# Mutating a minibinder against a PepSY-like protein from Puia

The target was the beta-lactamase-inhibitor-like PepSY-like domain-containing protein from Puia.

Target sequence: MKKLLGTLLAGLFCLAGVSTRAQVSGNTSILNVHAIGADAAAVRASRDFWSRVGEQKGEQWYKLQVGYQAEYTDGPVKGVYLYDKKGNWIYSILTYGEDRLPQEVRQLVRSTYYDFSINWVKEVSDAQNLVYVVHMESDKAWKEVAVQDGEMRVLHAFVK

Starting minibinder: MEKKYDLKELLEFLKELLKQALEIIKNSKGEDDEDVEEMMYDAMIILEAFKFMVENREKRKKKK

Modelled complex:
Amino acid sequence: MKKLLGTLLAGLFCLAGVSTRAQVSGNTSILNVHAIGADAAAVRASRDFWSRVGEQKGEQWYKLQVGYQAEYTDGPVKGVYLYDKKGNWIYSILTYGEDRLPQEVRQLVRSTYYDFSINWVKEVSDAQNLVYVVHMESDKAWKEVAVQDGEMRVLHAFVK
Amino acid sequence: MEKKYDLKELLEFLKELLKQALEIIKNSKGEDDEDVEEMMYDAMIILEAFKFMVENREKRKKKK
């Protein structure tokens, strides 16, 4: 599907919290973490999310077998935060454009692949690590590269 | 304070997410194919990112 290449978003099940996905999977459900009687672990996850993000984003929460997932859209930025069954943060994925890519990462990528345009970035984080996955395209090809601590590796490449 | 997960633990979480995607495929009548493709792509990207993190970490240890 052509959408996969140009507009891939971080929301694994639904970008805006649409209930249709919850109806498809018996092990996935939409949560209201503000409801009376909400799961204590889900509440802990939501508090951690807010402290990391600094504000409420209108995020949608999902109950999964692995734990809890928050998804949000803030303008051109998409965020996915995954928590375990106890409410501990596991990892997050932010998806955004070139304009939010840190300058040092942007310069490394552009100086190496100067004939490519950056389409989107996935910022993958956990407690110990931060990796930028950069999707870029030229007239003849596309590439996905991973960047961490000044090191870069081509993950995927396709000649059109 | 902040719980730390090693690569094996992170891969187990990713495996559970992919298992859920498979359940969606099994229960789908074709309506969720685009969503499933997106999930699989995201999972692949995350897996490659974690693999890169491990390999980069090992590279630095060898330079010591």

All structures and binding outcomes described here were predicted by computer, not measured.

## E37T/E38R

With E37T/E38R, the complex was predicted to hold about as well as the starting design. In the binder's second helix, E37 had only grazed target M1, and E38 had no stable partner. Neither replacement found one, which probably explains the indifference, although the binder shifted and its D42 met target F13. The starting design was retained.

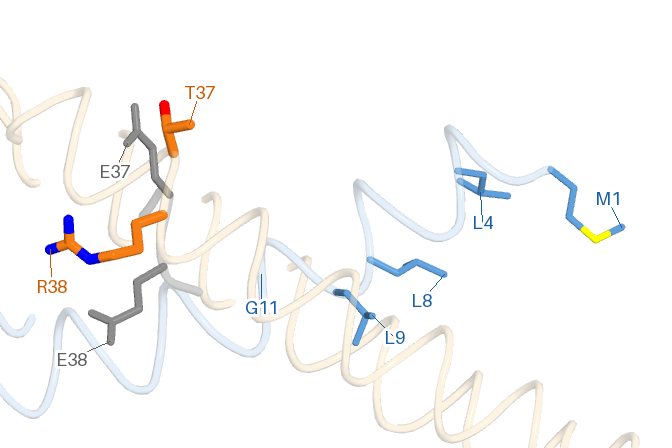
E37T/E38R near target M1, L4, L8 and L9, with old side chains in gray, new ones in orange and target residues in blue. Each close-up shows one of several predicted models, with close polar atoms joined by dashes; the text counts only contacts that most of the models share.

## L10I/Y41N

As for L10I/Y41N, predicted binding was essentially unaffected. At position 10 in the binder's first helix, isoleucine skimmed target I90 and D126 as leucine had. In the second helix, N41 gave up the tyrosine's hydrogen bond and packing with target E144, while a shift brought binder L14 against target Y91. Losses and gains may have cancelled, and the pair was not kept.

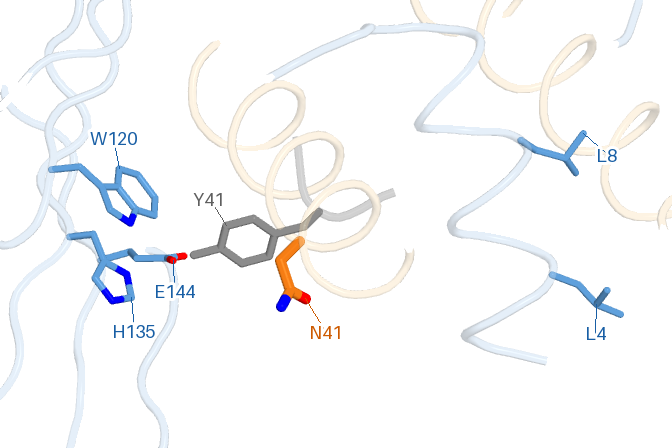
Y41N beside target W120, H135 and E144.

## I45L/A49Q

Due to I45L/A49Q, the modelled interaction was severely undermined. In the second helix, binder I45 had rested on target V133 and E144, and binder A49 on target V124. The candidate could not be placed reliably on the target and was discarded. A long, polar glutamine plausibly suited this nonpolar surface poorly, but the altered branching at position 45 may also have mattered.

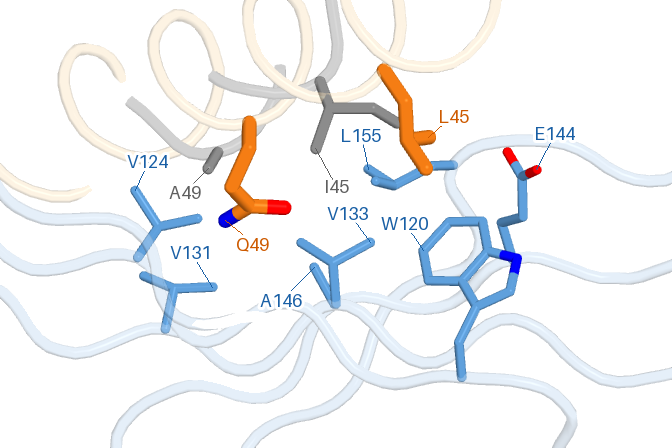
I45L/A49Q among target V124, V131, V133 and E144.

## M1N

Mutant M1N was predicted to preserve target binding. The first residue of the binder's opening loop made no lasting contact as either methionine or asparagine, so its chemistry appeared to matter little, even though the pose moved. Methionine stayed.

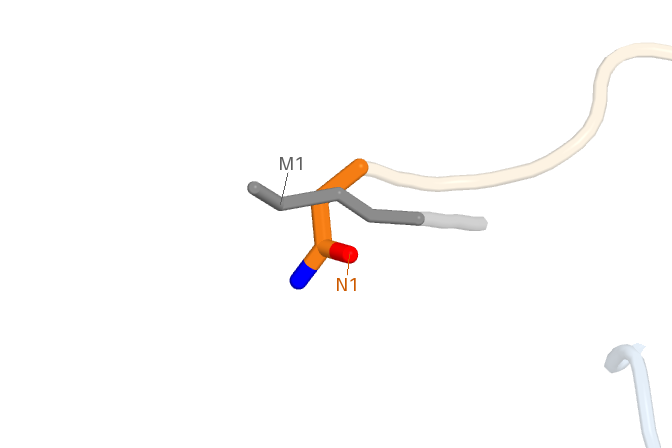
M1N, with no target residue near enough to be drawn.

## Y41G/F52D

Owing to Y41G/F52D, the predicted complex weakened, and no dependable arrangement emerged. Glycine removed the binder side chain that had engaged target E144, and it also tends to destabilize helices. Farther along the second helix, aspartate replaced a ring that had lain against target V131, A146, V147, Q148 and R153. Since an earlier candidate had tolerated losing Y41, exchanging that ring for a small charged group was a likely cause, though glycine could not be excluded. Both mutations were dropped.

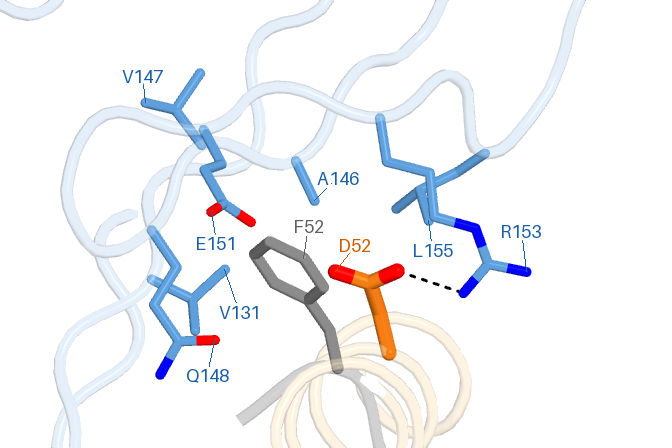
F52D beside target V131, A146, V147, Q148 and R153.

## I46A/A49V

In the case of I46A/A49V, predicted binding improved. In the middle of the second helix, binder I46 had touched target I93, whereas A46 sat against target Y91. Binder V49 kept alanine's contact with target V124 and also reached V131.

As the binder resettled, its Y5, L14 and Y41 gained packing against target D84, Y91 and K122, respectively. Its Y5 lost a backbone hydrogen bond to target Q128, and its M44 and F52 parted from target H156 and V147. Shrinking one nonpolar side chain while enlarging another a turn away may have seated the helix better on the target's strands, although neither mutation was tested alone. This candidate became the best design so far.

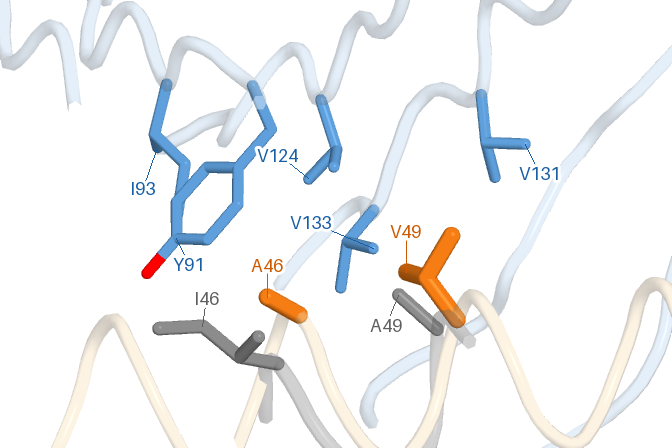
I46A/A49V against target Y91, I93, V124 and V131.

## E16F/V49N

Because of E16F/V49N, the computed interaction fell far below that of the best design so far, and the binder's placement became uncertain. Binder E16, in the first helix, had only brushed target V66, whereas V49 had nestled against target V124 and V131. Valine side chains offer an amide no hydrogen bonds, so N49 was a reasonable suspect, as Q49 had been. The new phenylalanine might also have contributed, and neither was kept.

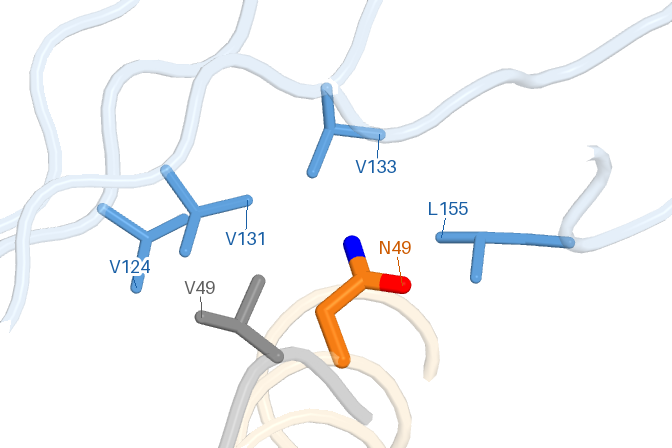
V49N near target V124, V131, V133 and L155.

## K4H/V36K

Mutant K4H/V36K showed diminished target binding in the prediction. In the binder's opening loop, H4 retained lysine's contact with target Q128 and added A127. Position 36, in the second helix, had no consistent partner before or after. The pose changed and binder D42 lost its packing on target I93, but the contacts of the mutated residues did not explain the decline. The candidate was set aside.

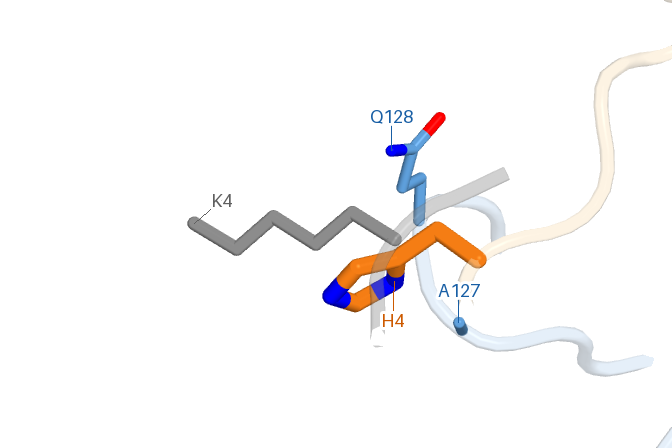
K4H beside target A127 and Q128.

## E2N/K4I

After E2N/K4I, the modelled complex stayed much as before. The salt bridge from binder E2 to target R52 became a hydrogen bond from N2, and binder I4 leaned on target Q128 as lysine had. These loop contacts apparently did not require charged side chains. The best design so far was unchanged.

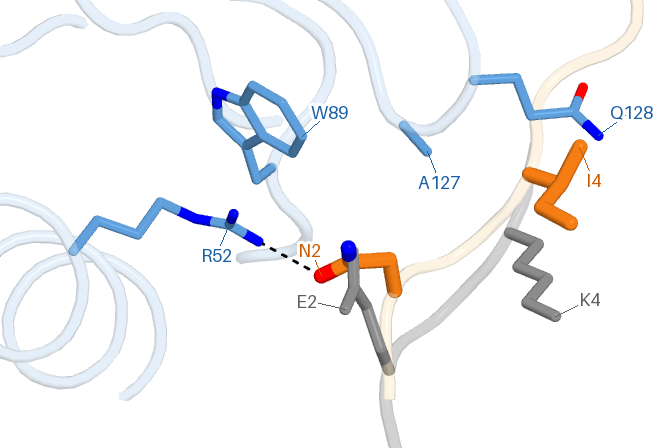
E2N/K4I near target R52, W89, A127 and Q128.

## F52W/M53L

With F52W/M53L, binding was predicted to improve. Late in the second helix, binder W52 kept phenylalanine's contacts with target A146, Q148 and R153, left V131, and added V147, E151 and M152. Binder L53 lay against target N129 and V131, as methionine had. Elsewhere, binder Y41 gained a hydrogen bond to target W120, and binder E48 lost its packing on target H156.

The broader indole ring probably covered these strands more fully, though leucine, which is less flexible than methionine, may have shared the credit. Both mutations joined I46A/A49V in the best design so far.

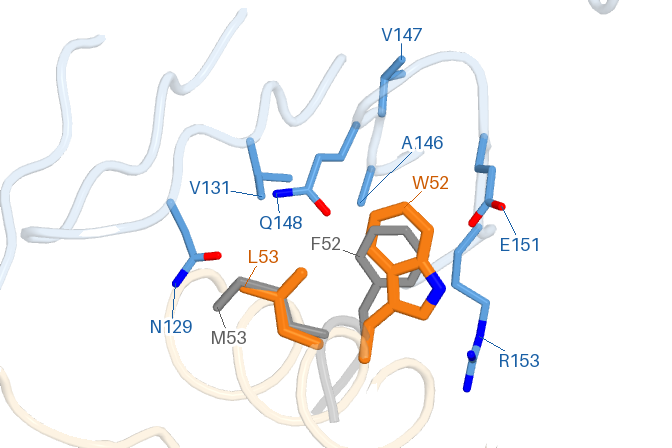
F52W/M53L against target N129, V131, A146, Q148 and R153.

## L10H/L17W

Under L10H/L17W, the predicted strength of the interaction was largely undisturbed. In the first helix, binder L10 had rested on target D126, while H10 packed against and hydrogen-bonded to both D126 and I90, the latter bond involving the backbone. Binder W17 added target L64 to leucine's contact with V66.

However, the binder shifted. Its Y5 traded a hydrogen bond with target D84 for one with D126, and its E2 lost target R52 and W89. The new contacts seemed merely to replace old ones, and the pair was not adopted.

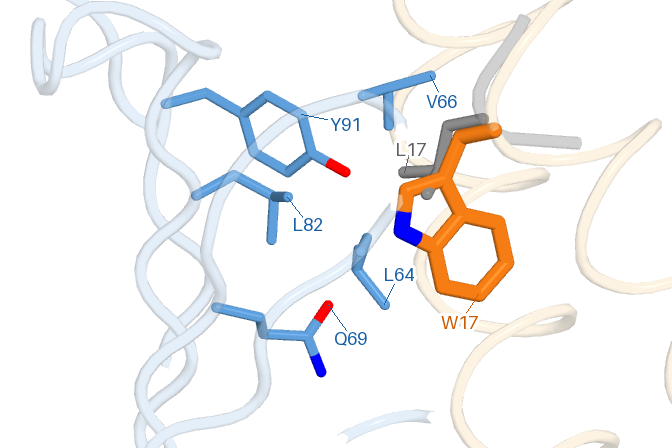
L17W near target L64, V66, Q69, L82 and Y91.

## Y5F/D33P

Mutant Y5F/D33P was expected to bind the target about equally well. Both mutations lay in binder loops. Lacking a hydroxyl, F5 lost the hydrogen bond to target D84, but still packed against D84 and I90 and reached N88. Binder P33 met target V24, where aspartate had scarcely reached N27, and binder F13 gained target Y91. Extra packing may have offset the missing bond. Neither mutation was carried forward.

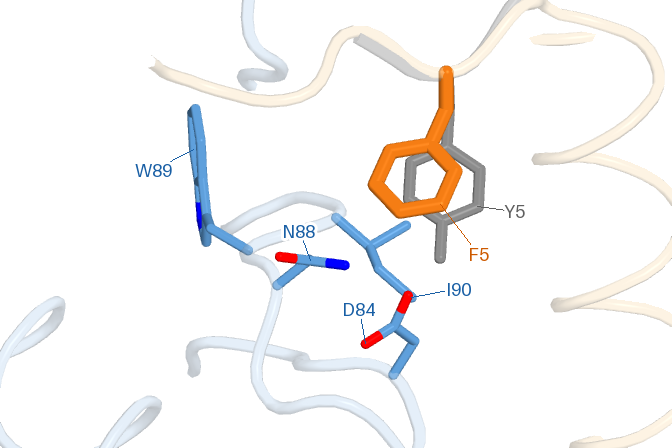
Y5F beside target D84, N88, W89 and I90.

## E16F/A46F

Owing to E16F/A46F, the computed complex weakened greatly, leaving no trustworthy structure to inspect. Binder A46 had fitted against target Y91, and a rigid aromatic ring there might have pushed the helix away. Yet E16F, at a position only lightly touching target V66, had also been part of the steep decline with V49N, so crowding at position 46 remained an inference. The candidate was rejected.

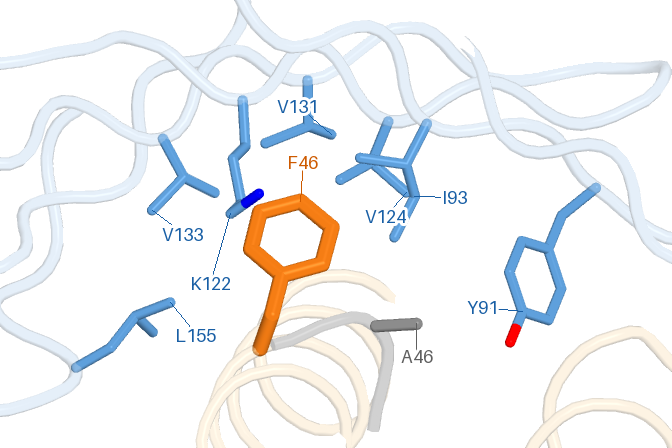
A46F laid onto the earlier design's pose, near target Y91, I93, K122 and V124.

## D33L/A46D

On the matter of D33L/A46D, predicted binding suffered badly, and the binder found no convincing placement. Its loop residue D33 had hardly engaged target N27 and had tolerated proline. Aspartate at binder position 46 was therefore the likelier cause, since burying a charge where alanine had met target Y91 would carry a high cost in lost hydration. This pair was also discarded.

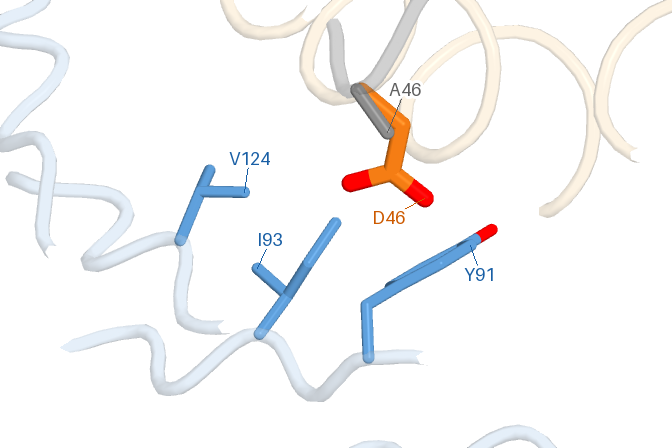
A46D laid onto the earlier design's pose, near target Y91, I93 and V124.

## E48S

Following E48S, the modelled interaction was about as strong as before. Serine in the binder's second helix kept glutamate's packing on target L155 and formed a hydrogen bond to H156, while a shift brought binder I24 onto target G26. The new bond may have gained little over bonding to water. E48 was retained.

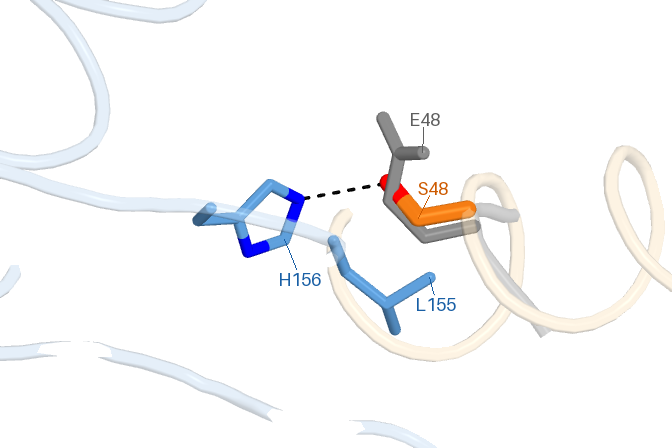
E48S beside target L155 and H156, with the old binder laid onto the new pose.

## L10I

Mutant L10I showed enhanced target binding in the prediction. Leucine in the binder's first helix had packed against target D126, whereas isoleucine engaged I90 as well. The gain came even though binder E2 and L17 lost their packing on target W89 and V66, respectively. Branching closer to the backbone probably fitted this site better.

The same mutation had brought no benefit alongside Y41N in the starting design. Losing the tyrosine may have masked it, or the intervening mutations may have positioned the helix to use it. This time L10I was kept.

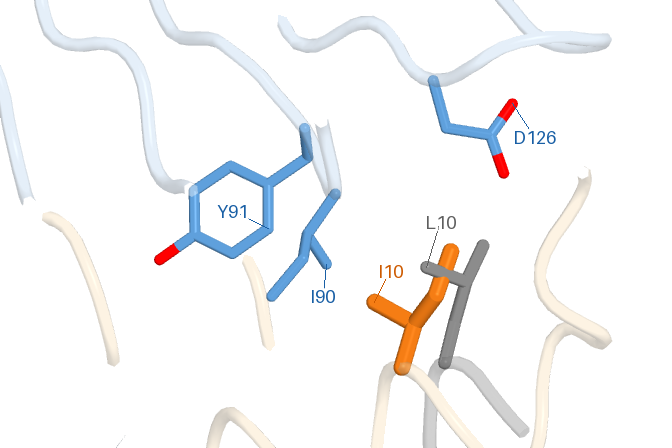
L10I against target I90, Y91 and D126.

## L10I/I46A/A49V/F52W/M53L

The best design overall combined L10I/I46A/A49V/F52W/M53L. It had a confidently modelled interface and was predicted to bind far better than the starting design.

Final minibinder: MEKKYDLKEILEFLKELLKQALEIIKNSKGEDDEDVEEMMYDAMIALEVFKWLVENREKRKKKK

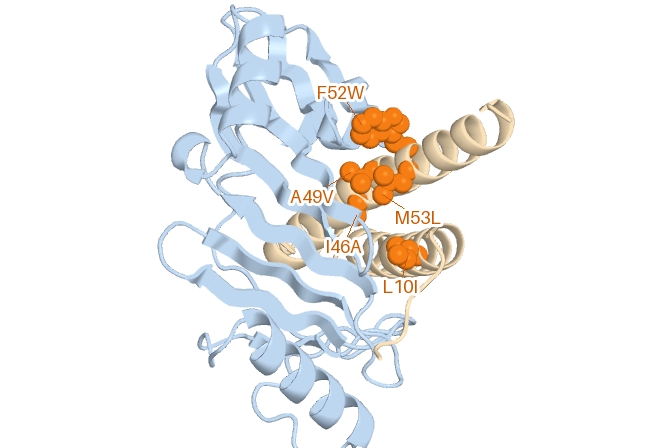
The whole final complex, with the target in pale blue, the binder in pale orange and the side chains of L10I/I46A/A49V/F52W/M53L as orange spheres.

## What the target wants from a binder

The predictions favored a closely fitted, nonpolar second helix lying on the target's strands. The preferred binder had a small alanine at 46 against target Y91, paired with a compact valine at 49 against target V124 and V131. It had a broad tryptophan at 52 over target A146 to Q148 and E151 to R153, paired with leucine at 53. In the first helix, isoleucine at 10 suited target I90 and D126.

Binder Y41, I45 and F50 added packing, and binder D42 and E55 formed salt bridges with target K122 and R153, though none of these was tested alone. Changes at binder positions 1, 2, 5, 37, 38 and 48 made little predicted difference, and extra hydrogen bonds did not assure a gain.

The predictions disfavored candidates with a polar amide at binder position 49, an aromatic ring or negative charge at 46, or aspartate at 52. Each came with another mutation, so those partners, especially E16F, also warranted caution, as did K4H/V36K.